Side-chain replacements in a nanobody against a SiaC family protein

The target was a SiaC family regulatory phosphoprotein domain-containing protein from Eubacteriales.

Target sequence: MFDICIEKTKSSPQVSYDNELNVLNIEGESYPENAFKFYEPLFGWMDEYFKAEGRRLQVDIGLVYLNTSSIKCIMDMIYRLEQESCKGHNIAVNWYYDKRNRNIKECGIELQEDLESEMAFNIIEVQAQE

Starting nanobody (numbered sequentially, not by an antibody scheme): QVQLVESGGGLVQAGGSLRLSCAASGIPFKFYIMAWYRQDPGKQRALVARITMNGSTNYDDSVKGRFTISRDNAKNTVHLQMNSLKPEDTAVYYCNAGLLVFSLSYWGQGTQVTVSS

This is the structural model for those sequences.
């Protein structure tokens, strides 16, 4: 019930939870035909994950492209995480971007600026290997 | 420049202890998963212990209860406290820094640990 593993496709990211490390990883490109339908299992997983008290979750996001509907789903995910953080769960969001990808950096900054809580939201530059 | 520098290896008698240290530079250290691997002569490099940003740890079964990984994000260091050492713990120990996203991974040069009977 706490395991989620969605394989990456050309238009949708990998979504996986590492049970040993308490890390949720979202990586790749996101422009699925129906973003609501794609992200719905993740939201269901989050609901189950936070039923226990005092949970820890690190959310590592390495998205390299998002269309508008995916951005809305990510905003909803972040809102839901904020609500759980306010309940006392220990949550940090790490938004990773390649130094050459200015658009993803700016997307992360805008999401961080929209936070209504003190939940950790870190914007982290990486240099991917060429 | 990413640099991982291990120290604290050496020769120790069985039942003894060693503390390995790894100093990191050139990465945003606190966000990386830090790990120790070891390589026995003639074998592939194997995971010994991992520690995440938030302090979650994972250990190989052969070292549970004897080894403890820890990190100090203020000093950009990760440590491996090795107690109750056995001759089969003899190996070169490597510090590793990694991120799951983008499959990033960096390695130190290794430090020799030799446990005599």
């Amino acid at each position: 019930m706490f395991d989620i593993c969605i394989e990456k496709t050309k238009s949708s990211p990998q979504v996986s939870y590492d049970n040993e490390l308490n890390v949720l990883n979202i990586e790749g490109e996101s422009y699925p035909e129906n973003a609501f339908k794609f992200y719905e299992p993740l939201f269901g997983w989050m609901d189950e994950y936070f039923k226990a008290e005092g949970r820890r979750l690190q959310v590592d996001i390495g998205l390299v492209y998002l269309n508008t509907s995916s951005i809305k789903c990510i905003m909803d995910m972040i809102y839901r995480l904020e609500q759980e953080s306010c309940k006392g769960h220990n949550i940090a969001v790490n938004w990773y971007y390649d130094k050459r990808n200015r658009n993803i950096k700016e997307c992360g900054i805008e999401l961080q600026e929209d936070l209504e809580s003190e939940m950790a939201f870190n914007i982290i530059e990486v240099q991917a290997q060429e | 420049q990413v640099q991982l520098v291990e120290s604290g290896g050496g020769l120790v008698q069985a039942g003894g202890s060693l503390r390995l240290s790894c100093a990191a530079s050139g990465i945003p250290f606190k966000f990386y998963i830090m790990a120790w691997y070891r390589q026995d002569p003639g074998k592939q490099r194997a995971l010994v212990a991992r520690i995440t940003m938030n302090g979650s740890t994972n250990y190989d079964d052969s070292v549970k209860g004897r080894f403890t990984i820890s990190r100090d994000n203020a000093k950009n260091t990760v440590h491996l406290q090795m107690n109750s050492l056995k001759p089969e713990d003899t190996a070169v120990y490597y510090c590793n820094a990694g991120l799951l996203v983008f499959s990033l991974s960096y390695w130190g040069q290794g430090t020799q640990v030799t446990v005599s009977s």

All structures and binding effects here were predicted by computation, and none was measured in an experiment.

1. The starting nanobody was the first template, and the replacement was V to I at position 101 in CDR3, where valine rested against target D60, G62 and Y96. Computed binding stayed about level. Isoleucine kept those contacts and added target E27 and I61, suggesting room for another methyl group but little reward for it. V101 stayed.

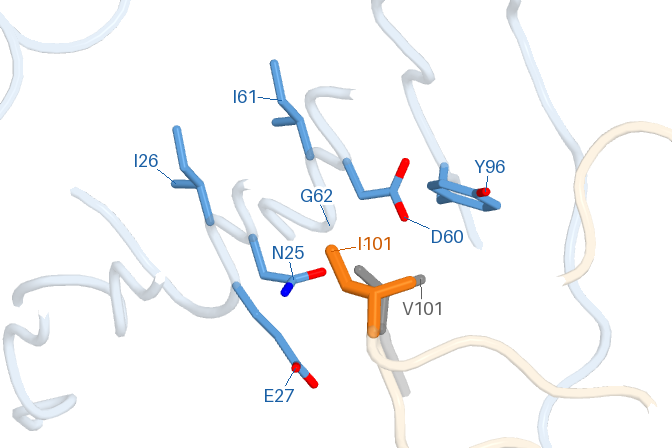
V to I at position 101, with the old side chain gray, the new one orange, and target residues including E27, D60 and Y96 blue. In every panel, a dashed line is a polar contact in that particular model; the description keeps to bonds found in a majority of the models.

2. Next came F to L at position 102 in CDR3. The ring lay against target G62, Y96 and V126, while the backbone hydrogen-bonded to E27. The variant was inferior by the score and was dropped. Leucine held on to E27 and G62 but lost Y96 and V126, probably because it could not span the surface that the ring covered.

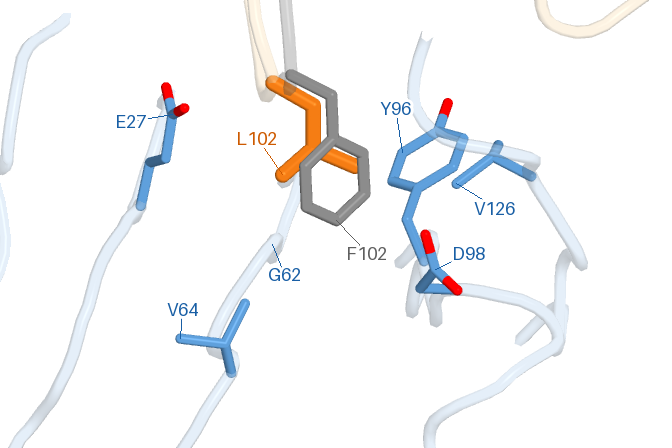
F to L at position 102, beside target E27, G62, Y96 and V126.

3. In CDR2, M to I at position 53 changed a side chain that touched target Q58. Computed binding went down, so methionine remained. Isoleucine still reached Q58, but binder S56 came away from target L21. Branching close to the backbone may have been awkward for this part of the loop.

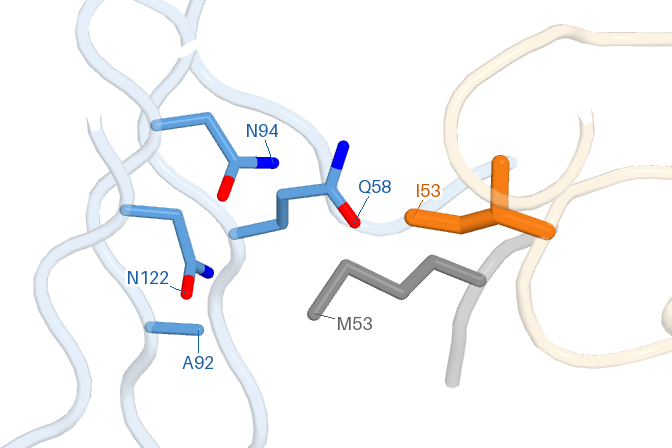
M to I at position 53, near target Q58, A92 and N94.

4. The replacement L to Y at position 100 altered a CDR3 residue that leaned on target V23. It was predicted to be helpful and entered the template. Tyrosine hydrogen-bonded to target D18 and lay against D18 and N25, while binder F31 gained contact with target Y96. The hydroxyl-tipped ring likely suited these polar strand residues, and it may also have improved how the nanobody sat.

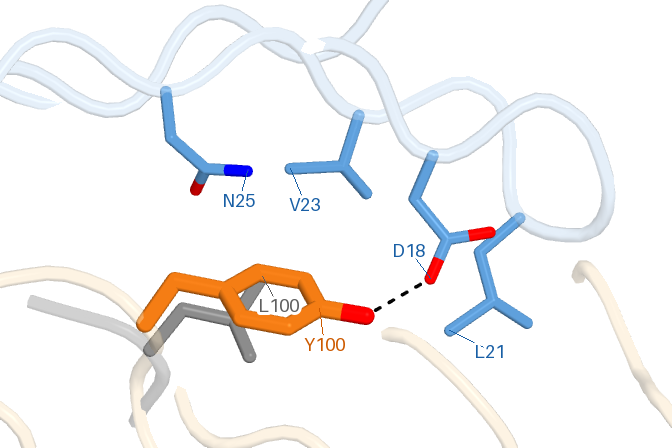
L to Y at position 100, with target D18, V23 and N25.

5. This step combined P to S at position 28 in CDR1, S to N at position 56 in CDR2, and F to L at position 102. On the target, proline touched I124, and serine touched L21 and hydrogen-bonded to R56. Phenylalanine covered G62, V64, Y96, V126 and A128, with its backbone bonded to E27. Computed binding fell sharply, and the template stood. The variant could not be placed reliably, leaving no contacts to interpret. L102 had been unfavorable alone, but its share here was uncertain.

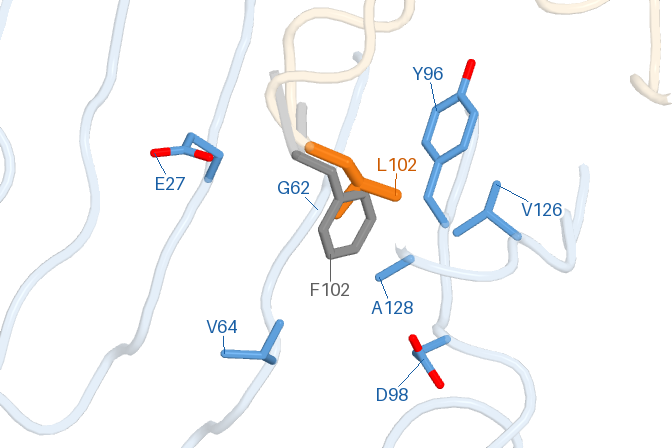
F to L at position 102, among target G62, V64, Y96, V126 and A128.

6. Neighbors in CDR2 changed together: M to Q at position 53 and N to M at position 54. The old residues touched target Q58 and R56, respectively. The pair was superior by the score and was carried forward. Q53 hydrogen-bonded to target N94, M54 stretched across target R56, Q58, N90, I91 and A92, and binder S56 gained a hydrogen bond to the backbone of target L21. Both the amide's polar contact and methionine's long, flexible reach could have contributed, and this step did not separate them.

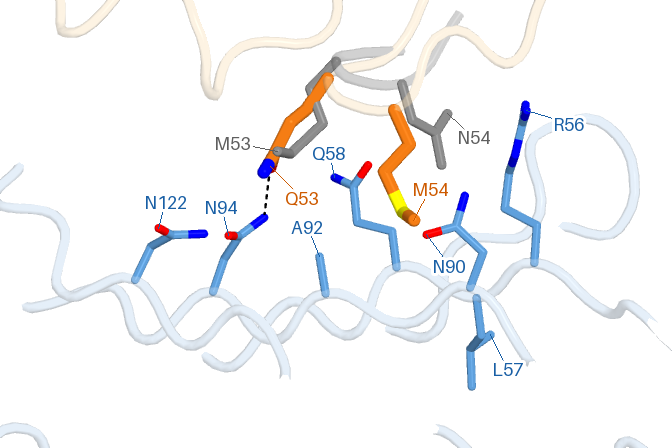
M to Q at position 53 and N to M at position 54, with target R56, Q58, N90, A92 and N94.

7. With F to D at position 102, a carboxylate replaced the ring that covered target G62, V64, Y96, V126 and A128. This was predicted to be very harmful, and F102 was retained. No dependable binding arrangement emerged. A short, charged side chain would plausibly be costly to bury on this largely nonpolar patch, especially near target E27.

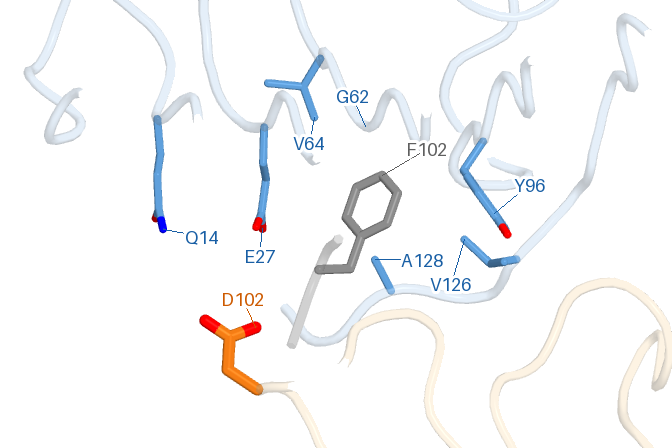
F to D at position 102, overlaid on the earlier design's pose, with target E27, V64, Y96 and V126.

8. The step joined P to D at position 28 with two reversions, M to N at position 54 and Y to L at position 100. Proline touched target I124, methionine covered the patch around R56, Q58 and A92, and tyrosine engaged D18, V23 and N25. By the score the result was far inferior, and it was discarded. D28 found no stable partner, N54 only grazed target R56 and Q58, and L100 reached just V23. Binder F31 also lost its packing on target Y96, R50 its salt bridge to target D18, and S56 its bond to target L21. The damage could not be assigned to any single replacement.

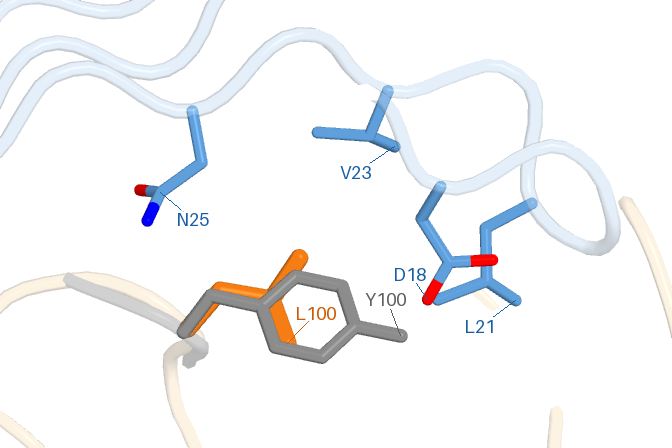
Y to L at position 100, beside target D18, V23 and N25.

9. On its own, Y to S at position 100 removed the ring that touched target D18, V23 and N25 and hydrogen-bonded to D18. Computed binding dropped steeply, leaving the template unchanged. Serine bonded to target N25 instead, but the packing here disappeared, as did that of binder F31 on target Y96. A hydroxyl with so little bulk behind it seemed insufficient.

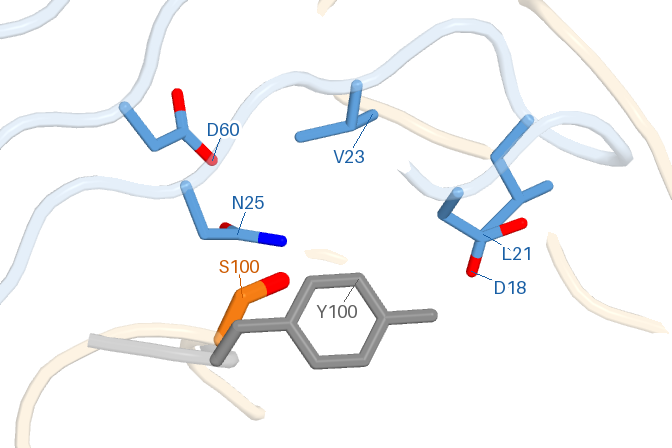
Y to S at position 100, near target D18, V23 and N25.

10. The replacement S to R at position 103 lengthened a CDR3 residue that only brushed target E27. It was predicted to be harmless but no improvement, and was not adopted. Arginine formed a salt bridge with target E27 and a hydrogen bond with Q14, yet also approached the positive K8. That repulsion, or the cost of taking charged groups out of water, may have cancelled the gain.

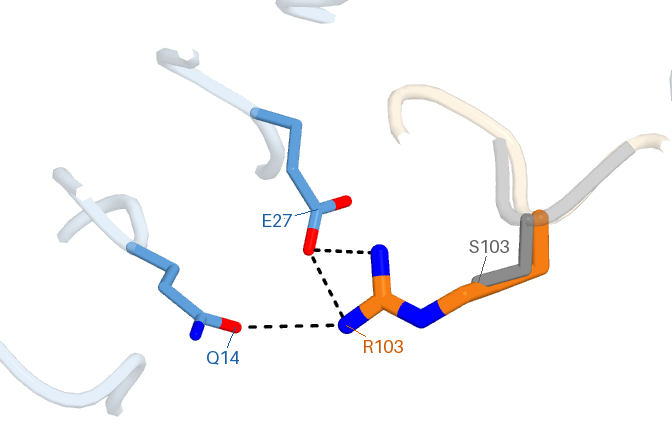
S to R at position 103, with target Q14 and E27.

11. Then V to H at position 101 put a polar ring where valine met target D60, G62 and Y96. The variant was greatly inferior by the score, so valine stayed. Histidine hydrogen-bonded to target N25 and E27 but abandoned valine's contacts. In CDR1, P28 lost target I124, and F31 lost both its packing and its backbone hydrogen bond with target Y96. The new bonds apparently came at the expense of the wider fit.

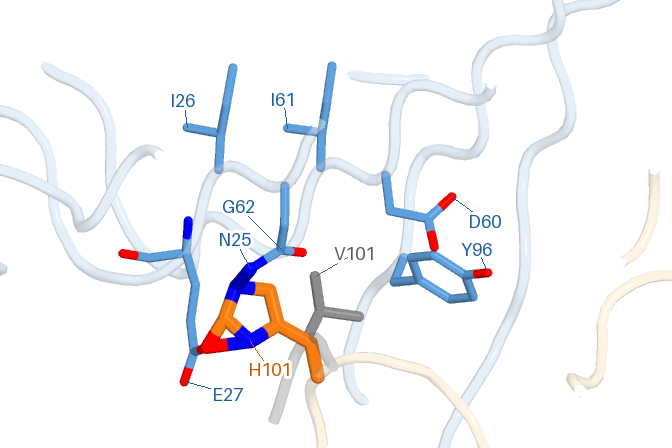
V to H at position 101, among target N25, E27, D60 and Y96.

12. Back in CDR2, Q to I at position 53 exchanged the amide bonded to target N94 for a branched hydrocarbon. Computed binding went down by a large margin, and Q53 was kept. Isoleucine touched target Q58 but could not make the N94 bond, and binder F31 no longer packed against target Y96. Together with step 3, this suggested that the site preferred a longer, flexible side chain.

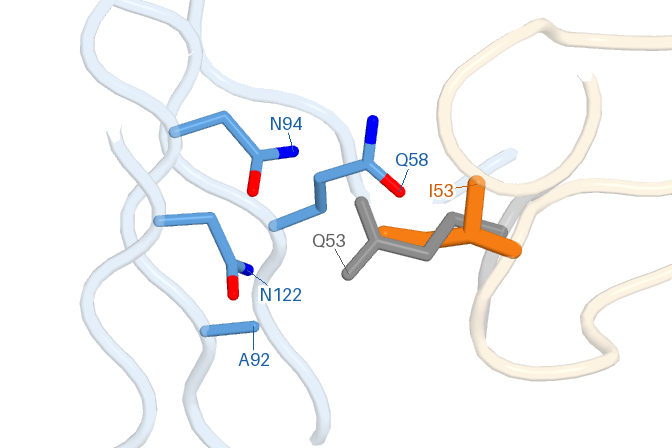
Q to I at position 53, near target Q58, A92 and N94.

13. In Y to N at position 100, a small amide replaced the tyrosine that engaged target D18, V23 and N25. The prediction was strongly harmful, and the template held. Asparagine touched only N25, while binder P28 and F31 lost their packing on target I124 and Y96, respectively. As with serine, a small polar residue here seemed to unsettle CDR1.

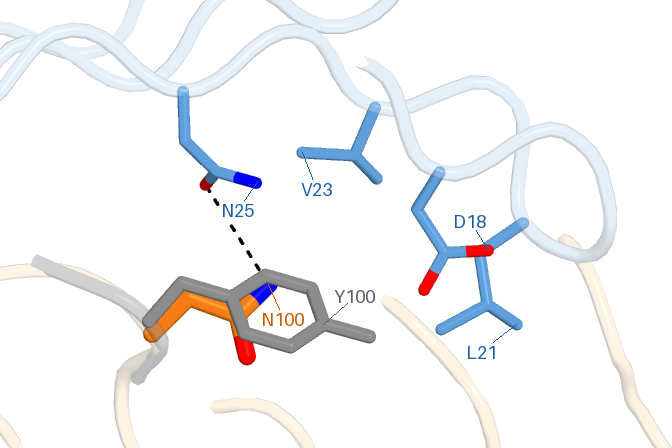
Y to N at position 100, with target D18, V23 and N25.

14. This step paired F to I at position 31 in CDR1 with R to V at position 50 in CDR2. The ring lay on target Y96, N122 and I124, while arginine touched L21 and formed salt bridges with D18 and E20. The pair was inferior by the score and was set aside. I31 kept the backbone bond to target Y96 but packed only against I124, and V50 kept only L21. Binder P28 also lost target I124, and S56 its bond to target R56. Lost aromatic surface, lost charge pairing or both could have been responsible.

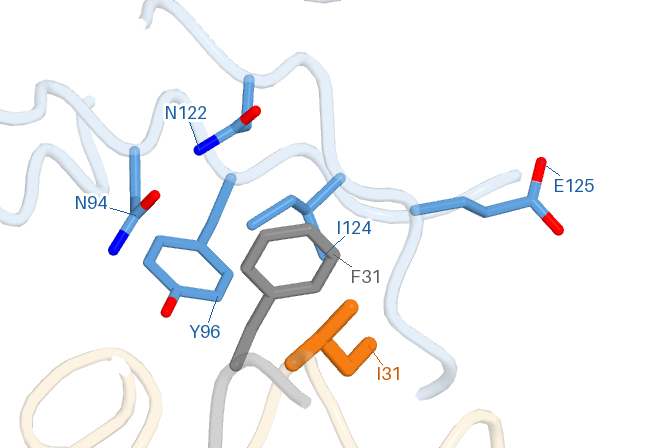
F to I at position 31, beside target Y96, N122 and I124.

15. The replacement L to F at position 99 enlarged a CDR3 side chain resting on target Y96. Computed binding fell heavily, so leucine remained. Phenylalanine added target V126, and binder M54 picked up target L57. However, binder P28 lost target I124, and F31 lost its packing and backbone bond with target Y96. The larger ring may have crowded CDR1 off their shared surface.

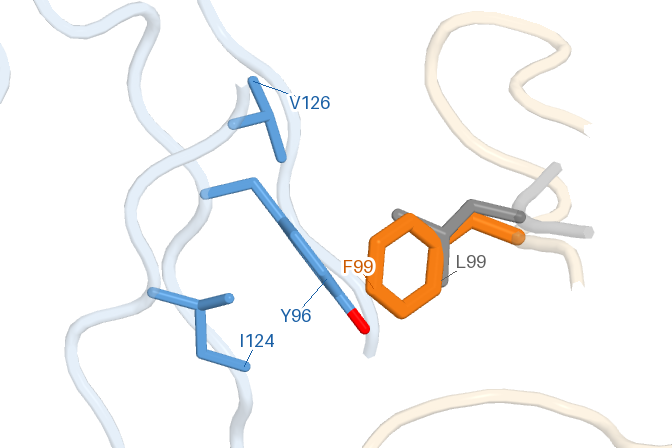
L to F at position 99, with target Y96, I124 and V126.

16. This step combined G to P at position 55, S to T at position 56 and Y to V at position 100. In CDR2, glycine only skimmed target R56, while serine touched L21 and hydrogen-bonded to its backbone and to R56. Tyrosine engaged target D18, V23 and N25. Computed binding went up greatly, and the variant became the template. P55 made a backbone hydrogen bond to target R56. T56 kept the L21 packing and R56 bond, though not the bond to L21, and V100 touched only target N25. Proline and threonine may have stiffened CDR2 in a favorable shape. Binder F31 also stayed on target Y96, unlike with leucine, serine or asparagine at position 100. No replacement was isolated, so valine could have been a benefit or a cost that the others outweighed.

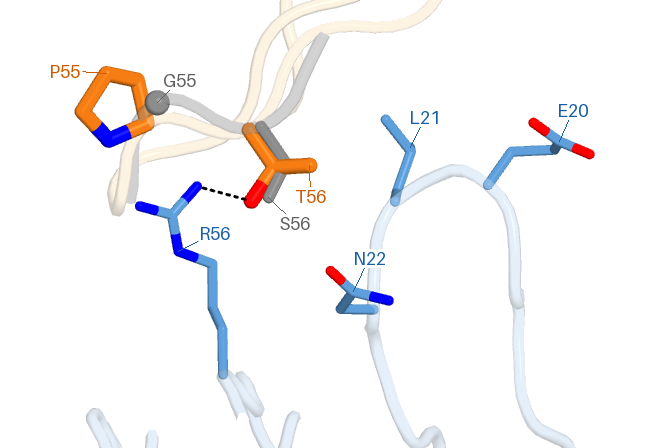
G to P at position 55 and S to T at position 56, near target L21 and R56.

The step 16 template was the best design overall, far superior to the start by the score. It differed from the starting nanobody in carrying Q53, M54, P55, T56 and V100.

Final sequence: QVQLVESGGGLVQAGGSLRLSCAASGIPFKFYIMAWYRQDPGKQRALVARITQMPTTNYDDSVKGRFTISRDNAKNTVHLQMNSLKPEDTAVYYCNAGLVVFSLSYWGQGTQVTVSS

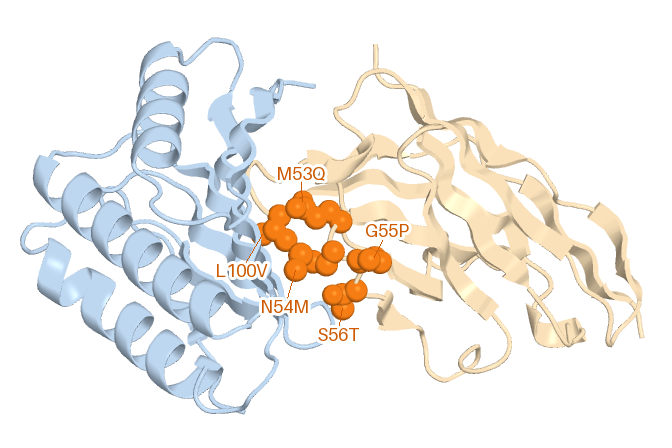
The whole final complex, with the target pale blue, the binder pale orange, and side chains that differ from the start as orange spheres.

For this target, the predictions favored nonpolar cover over the surface around target G62, Y96, I124 and V126. The binder supplied it with an aromatic ring at 102, valine or isoleucine at 101 and leucine at 99, supported by P28, F31 and L104. Many unfavorable replacements elsewhere pulled F31 off target Y96, making that contact a useful check on the overall fit.

In CDR2, the favored arrangement had a flexible amide at 53 reaching target N94, methionine at 54 lying across target R56, Q58 and N90, and proline and threonine at 55 and 56 beside target R56 and L21. Binder R50 and N58 met the target's acidic D18 and E20. Much of this evidence came from combined replacements. At binder position 100, tyrosine was preferred in single comparisons, while valine was supported only alongside P55 and T56.

The predictions argued against leucine or aspartate at 102, histidine at 101, small polar residues at 100, phenylalanine at 99, isoleucine at 53, and giving up F31 and R50 together. They did not reward new local contacts that came at the cost of CDR1's hold on the target.